The target was spermidine N(1)-acetyltransferase from the Terrabacteria group.

Target sequence: MTAESDATHWAIEFAGRFIGTARLHSIIPADRRARYAIGILDRDAIGLGLGTEVTLAILRHGFQTLNLHRIDLRVLAYNDRAIRCYLRCGFVEEGRERDAALVGGHWYDDVMMSILEHEWSPRTPR

Starting minibinder sequence: RRLRIVGQITIKVKRKKVGDNLYEYEIDVYTEEGPKHFTLTASSDITLEEFEELSKEYMKDYGEKYRKLFLIFLRHFFER

Predicted structure:
Amino acid sequence: MTAESDATHWAIEFAGRFIGTARLHSIIPADRRARYAIGILDRDAIGLGLGTEVTLAILRHGFQTLNLHRIDLRVLAYNDRAIRCYLRCGFVEEGRERDAALVGGHWYDDVMMSILEHEWSPRTPR
Amino acid sequence: RRLRIVGQITIKVKRKKVGDNLYEYEIDVYTEEGPKHFTLTASSDITLEEFEELSKEYMKDYGEKYRKLFLIFLRHFFER
Repeated sequence: MTAESDATHWAIEFAGRFIGTARLHSIIPADRRARYAIGILDRDAIGLGLGTEVTLAILRHGFQTLNLHRIDLRVLAYNDRAIRCYLRCGFVEEGRERDAALVGGHWYDDVMMSILEHEWSPRTPR
Repeated sequence: RRLRIVGQITIKVKRKKVGDNLYEYEIDVYTEEGPKHFTLTASSDITLEEFEELSKEYMKDYGEKYRKLFLIFLRHFFER
């Protein structure tokens, strides 16, 4: 029995300090797909639009360097800021997984989002 | 602008059963500081902490940023 894992991780720095990480993980080259995740840990950095900038850079890497066709993600349904960020980056909502996350003793839905290579633009938003 | 995306590390892990309650982990690491390939053989009930300790020697030649990202990868790998 064989299990495989393929992931690329990045550190995110702002003004010389570490503020979080991003990754493309669950990379399946045969299907040309991967899953995206980002975590901004620095409270002062949340709300600066940095998530959008990082996400667009990682999408460029995934489509142009890794030759991916599809990048998807999951996000807690109540996380409106992240969902708006992903919509701005071109992600499309695909569905919802009911009670997919247990947070603080409560069950919450995950929203599933994805972006396909032909929907992605190499030009960054202004 | 002071935003930087740095410390790119790509990690590929293959895990194979090689005996009763025994796995072989084949690990490839790619950074701008160079590639590394290594294997670890461990029991099926190895903890994250034990695996981190076993892998330290192989990762010690990388900069702190890459070692940190490698540990974050391991956390996600074992939490599934």

All structures and outcomes here came from computer prediction, and none was measured at the bench.

The first variant carried the swap T10S, in the binder's second strand, and ranked higher than the starting design. Threonine had made a hydrogen bond to target T8, and serine, which has the hydroxyl but lacks the methyl group, kept that bond. The methyl group was evidently dispensable, although the contacts did not show why removing it helped. This variant became the parent, the running best design on which further swaps were made.

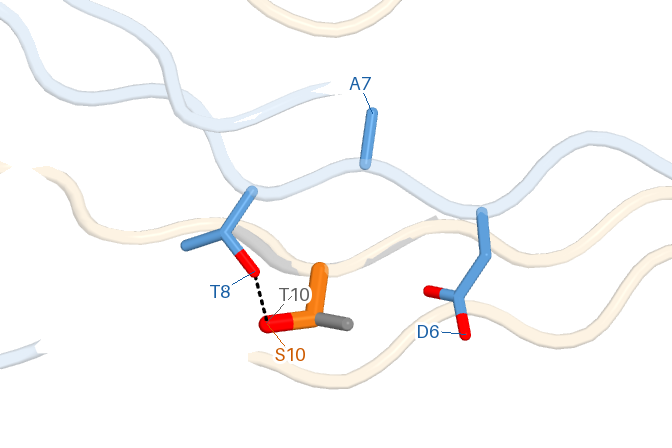
T10S beside target D6, A7 and T8, with the old side chain in gray, the new one in orange and target residues in blue. The close-ups each come from a single predicted structure, whose polar contacts are dashed; some don't hold up in repeat predictions, and the text doesn't count them.

R15A and K17G were made together farther along the same strand, and predicted affinity was far lower than the parent's. Binder positions 15 and 17 formed backbone hydrogen bonds with target A3 and M1, respectively, both before and after, so lost pairing did not explain the drop. Glycine may have loosened the end of the strand, or removing two positive charges may have reduced attraction to an acidic stretch of the target. Neither swap could be blamed individually, and neither was kept.

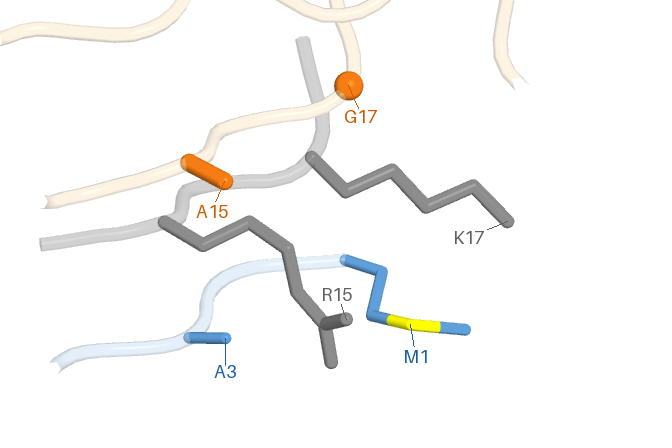
R15A and K17G, shown with target M1 and A3.

With H76L, in the binder's second helix, the modelled interaction got much weaker. Histidine had both rested against target R23 and formed a hydrogen bond with it. Leucine still touched the arginine, but a hydrocarbon side chain cannot accept a hydrogen bond. Losing that polar link was the likely cost in this parent, which retained H76.

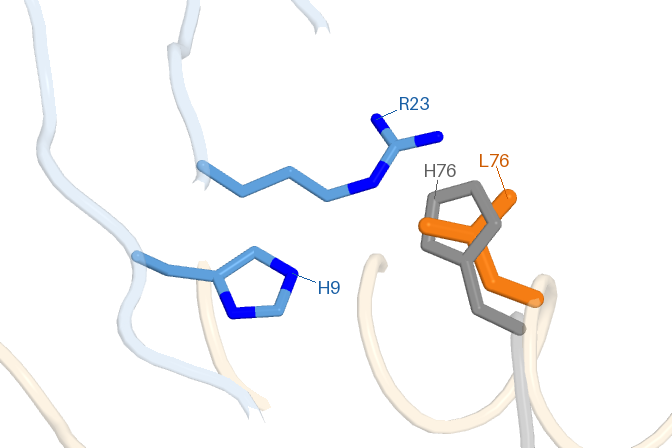
H76L, shown with target H9 and R23.

T41I, in the binder's fourth strand, came out far behind in the prediction. The threonine had made no lasting contact with the target, yet with isoleucine there the binder could not be placed on the target reliably. An indirect effect on the binder's own fold was possible, but there were no trustworthy new contacts to explain the result. The swap was dropped.

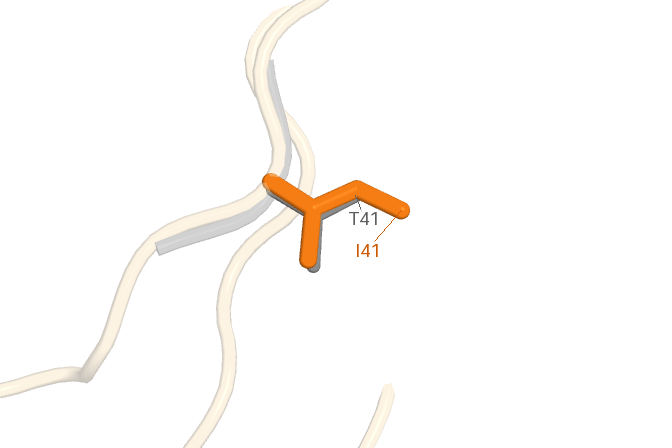
T41I on the binder, with no target residue near enough to be drawn.

The variant with K68R ranked about level with the parent. From the second helix, lysine had lain against target F18, and arginine did the same. Both have a long, flexible stem that can cover an aromatic ring, which may be why they were interchangeable here. Elsewhere, binder F73 lost its contact with target S5 at no apparent net cost. K68 stayed.

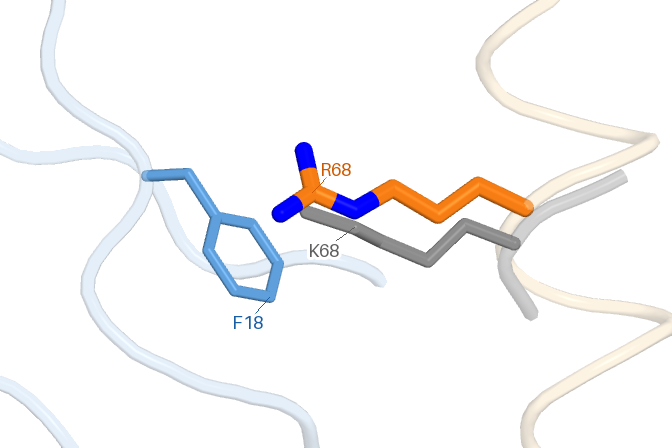
K68R next to target F18.

Predicted affinity was higher with F73H, also in the second helix. Phenylalanine had sat against target S5, A7 and H9. Histidine preserved those contacts and added hydrogen bonds to target S5 and H9. This patch offers a hydroxyl and an imidazole, so a ring with its own donor and acceptor probably suited it better than a purely nonpolar one. Binder F77 also gained contact with target E4, while binder I9 stopped leaning on target H9 but kept its backbone bond there. The variant, now carrying T10S and F73H, became the parent.

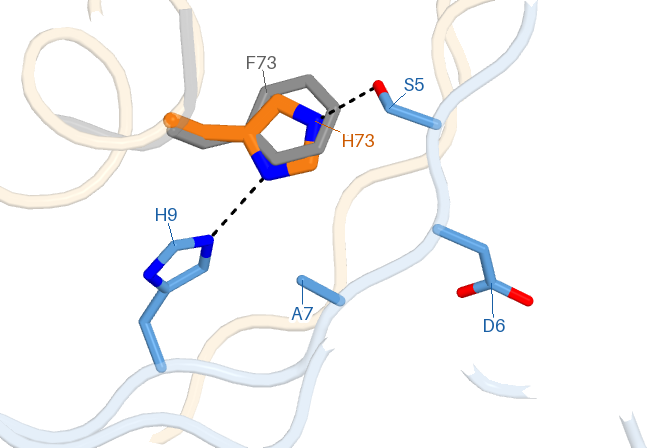
F73H among target S5, D6, A7 and H9.

One helical turn along, F77W ranked far lower than the new parent. Tryptophan covered target A3, E4 and S5, just as phenylalanine had, but neighbouring binder H73 no longer fitted closely against target S5. The larger ring thus reached no new partner and may have disturbed the fit of the histidine beside it. Phenylalanine was retained.

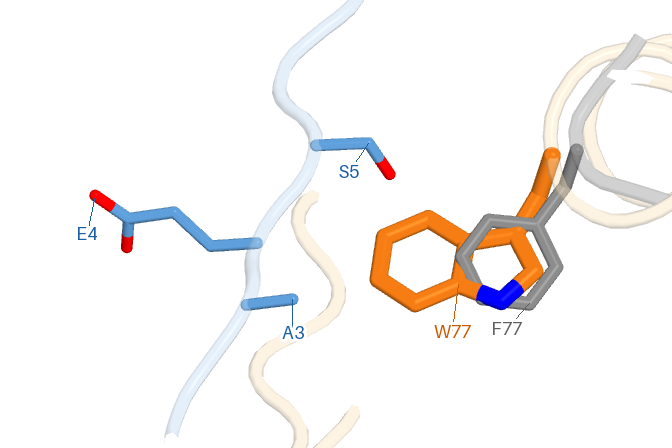
F77W with target A3, E4 and S5.

V6M, in the binder's first strand, made the modelled interaction weaker. Valine had formed a backbone hydrogen bond with target A11 and nestled against target A11 and E13. Methionine kept the backbone bond and the E13 contact but gave up the close fit against A11. A short, branched side chain favors strand geometry and holds its bulk near the backbone, which probably served better beside a small alanine. The parent kept V6.

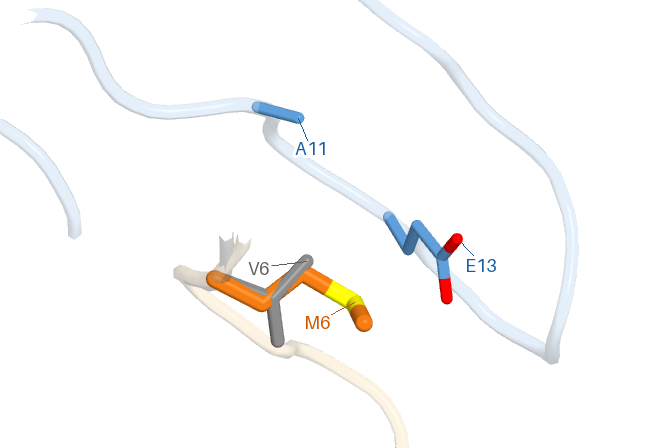
V6M with target A11 and E13.

A variant combining R2P and S10H came out ahead in the prediction. In the binder's opening loop, proline maintained the backbone hydrogen bond that arginine had made with target A15. At position 10, serine's hydrogen bond to target T8 gave way to one between histidine and target D6, and the ring also settled against target A7. Histidine is a good donor to a carboxylate, and proline may have stiffened the loop, but neither swap was tested alone, so the credit could not be assigned. Both were carried into the new parent alongside F73H.

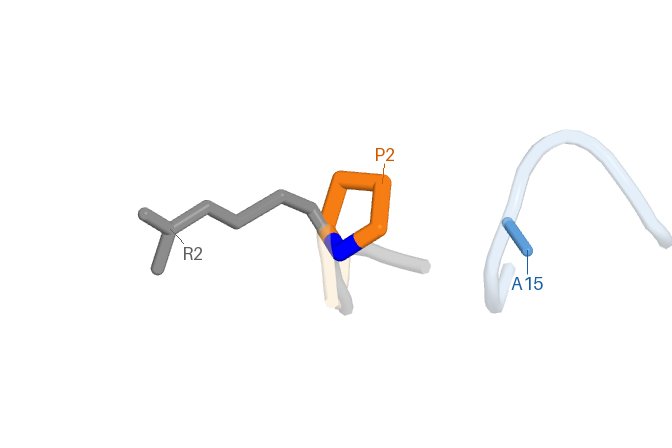
R2P beside target A15.

K16T left predicted affinity essentially unchanged. The lysine, in the binder's second strand, had no persistent target partner, and threonine only grazed target M1 and T2. Threonine generally suits a strand, but such marginal contact at the tip of the target chain seemed to add little. The swap was not adopted.

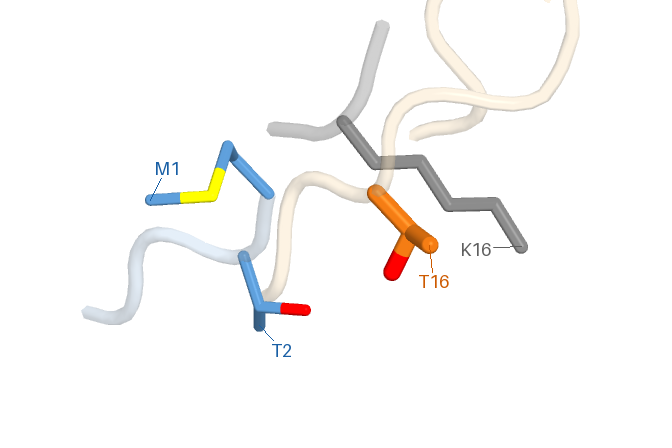
K16T near target M1 and T2.

G7A, in the loop between the binder's first two strands, finished even with the parent in the prediction. Glycine had brushed target H9 and W10, and alanine extended that faint contact to target A11. There appeared to be room for a methyl group but little for it to grip, and G7 remained.

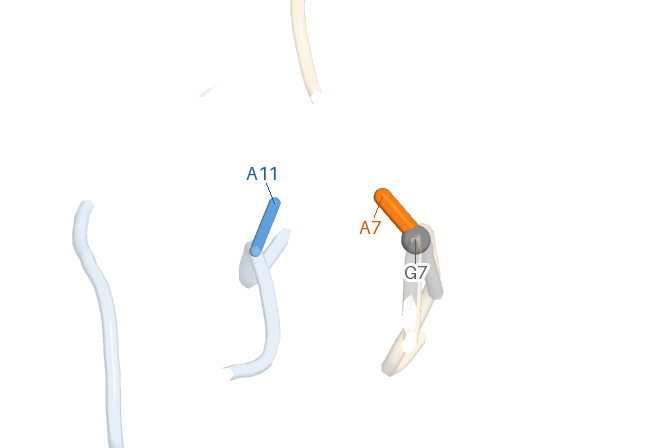
G7A near target A11.

The L69M variant ranked lower. From the second helix, leucine had pressed against target H9, W10 and T21. Methionine held on to H9 and W10 but traded T21 for target A11, while binder V6 lost its own close fit against that alanine. The branched leucine probably filled this site better than a flexible, unbranched chain that strayed toward a neighbour's space. L69 was kept.

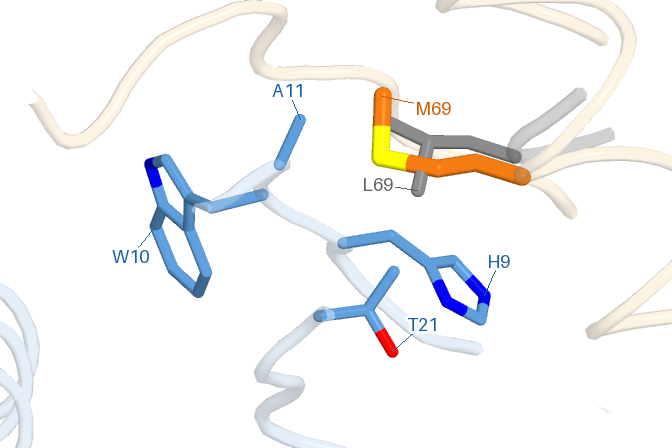
L69M among target H9, W10, A11 and T21.

H76L was then made on the current parent, and the modelled interaction stayed about as strong. As before, leucine remained against target R23 and lost the hydrogen bond to it; binder H10 also slipped away from target A7. The same swap had been very costly before F73H, R2P and S10H were present. The hydrogen bonds from binder H73 may have made the one at position 76 less important, though no variant isolated that explanation. A swap's effect in one parent was clearly no guarantee of its effect in another. With nothing gained, H76 stayed.

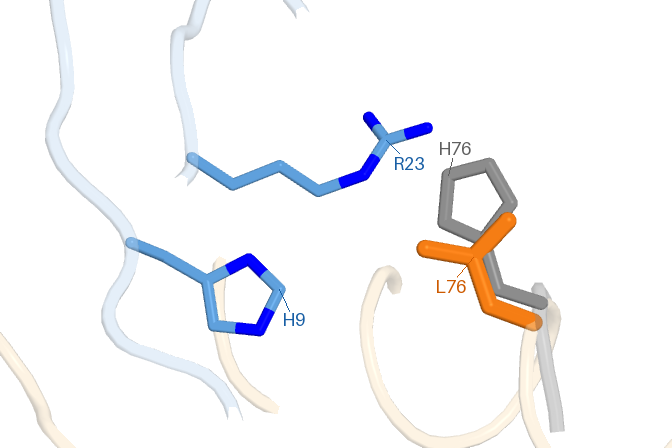
H76L beside target H9 and R23.

Pairing E24K with H76L also gave a rank close to the parent's. Position 24, in the binder's third strand, had no stable contact with the target as either glutamate or lysine. Leucine 76 again touched target R23 without a hydrogen bond. Since H76L alone had been neutral in this parent, the charge reversal appeared to matter little, and neither swap was carried forward.

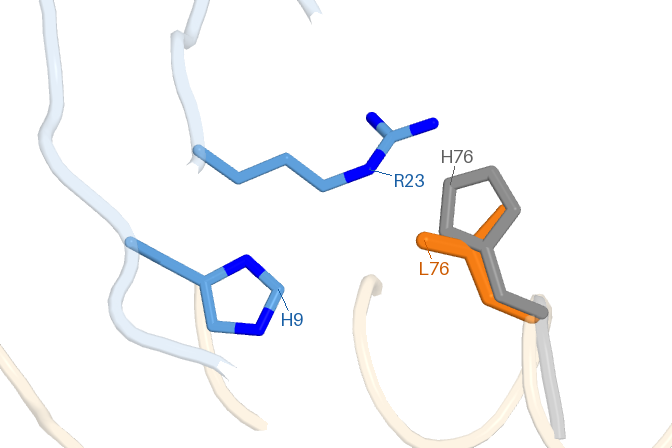
H76L in the variant that also carried E24K, with target H9 and R23.

Predicted affinity was lower with I9V, in the binder's second strand. Both residues made the same backbone hydrogen bond with target H9, so the target contacts did not account for the difference. Valine is one carbon smaller and may have left the strand less well supported within the binder. The parent retained isoleucine.

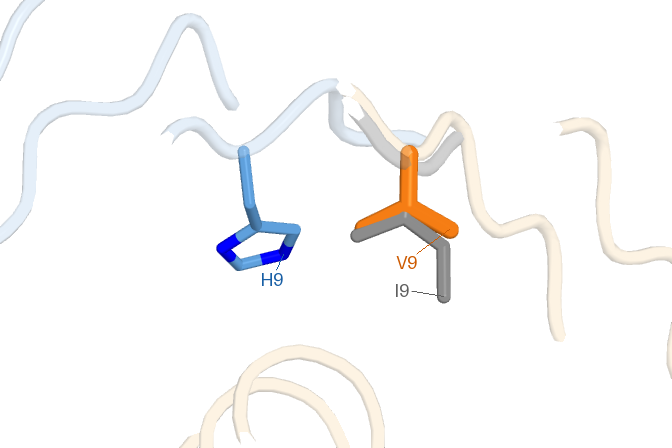
I9V next to target H9.

R1D, at the binder's N terminus, made no appreciable difference to the ranking. Neither arginine nor aspartate engaged the target consistently, as might be expected of a loose chain end where charge has little influence. The swap was set aside.

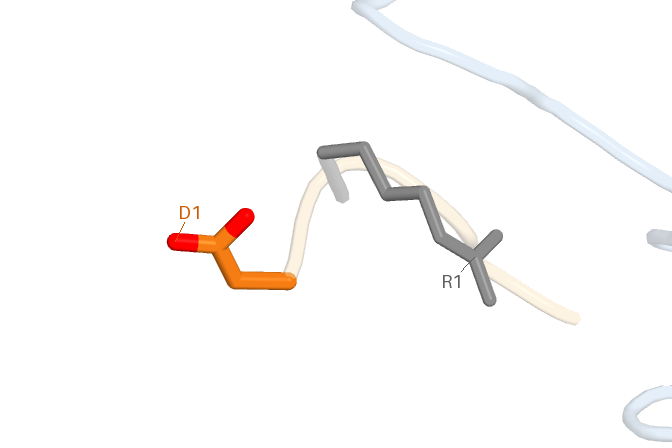
R1D, with the old binder laid onto the new pose and no target residue near enough to be drawn.

With L69Y, the modelled interaction became much weaker. Tyrosine lost leucine's contacts with target H9, W10 and T21 and lay only against target A11. The losses spread along the second helix: binder K65 gave up its salt bridge with target E13, and binder K68 came away from target F18. The large, rigid ring probably could not fit where leucine had and shifted the helix, which would explain why it cost more than the more adaptable methionine. The parent was unchanged.

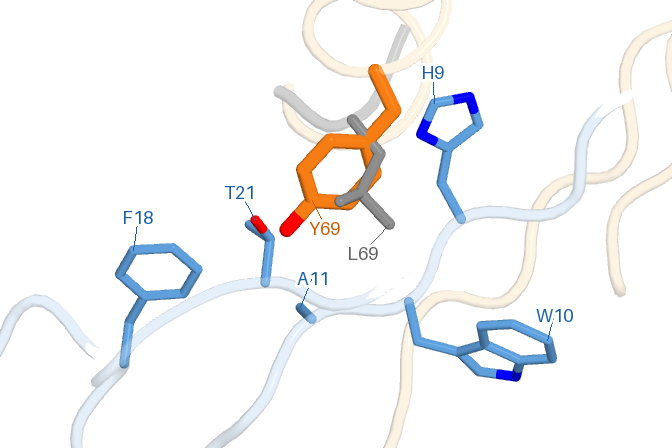
L69Y among target H9, W10, A11, F18 and T21.

The best design overall was the parent formed by R2P and S10H. It differed from the start by R2P, T10H (by way of serine) and F73H, ranked far higher than the starting design, and had a confidently predicted interface.

Final sequence: RPLRIVGQIHIKVKRKKVGDNLYEYEIDVYTEEGPKHFTLTASSDITLEEFEELSKEYMKDYGEKYRKLFLIHLRHFFER

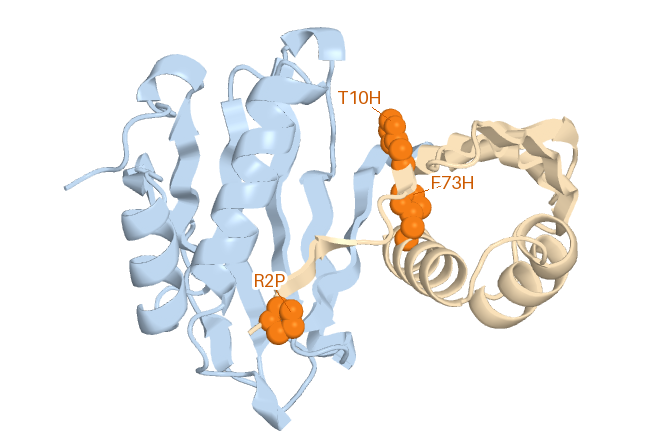
The whole final complex, with the target in pale blue, the binder in pale orange and the side chains that differ from the start as orange spheres.

Against this target, the predictions favored a binder that paired its backbone along the target's N-terminal stretch. Binder positions 2, 4 and 6 bonded to target A15, E13 and A11, and positions 9, 11, 13 and 15 continued along target H9, A7, S5 and A3. Side chains mattered even where that pairing survived: valine was preferred to methionine at 6, isoleucine to valine at 9, and R15 with K17 to alanine with glycine. Position 10 did well with a hydrogen-bonding residue, and best as a histidine reaching target D6 in combination with proline at 2. Binder L3 and I5 supplied nonpolar contact around target W10, L50 and V54, and binder R4 and K65 formed salt bridges with target E13, though none of these was varied.

On the second helix, the predictions favored a long basic side chain at 68 against target F18, leucine at 69 against target H9, W10 and T21, and phenylalanine at 77 over target A3, E4 and S5. Position 73 was better served by histidine, a polar ring able to bond with target S5 and H9, than by phenylalanine. Histidine at 76, bonded to target R23, was the safer choice, since leucine was tolerated only in the later parent. The changes to avoid were larger aromatics at 69 and 77, methionine at 6 or 69, and isoleucine at 41, even though the threonine there had no lasting target contact. Charge reversals at 1 and 24 and the modest swaps at 7 and 16 offered no predicted gain.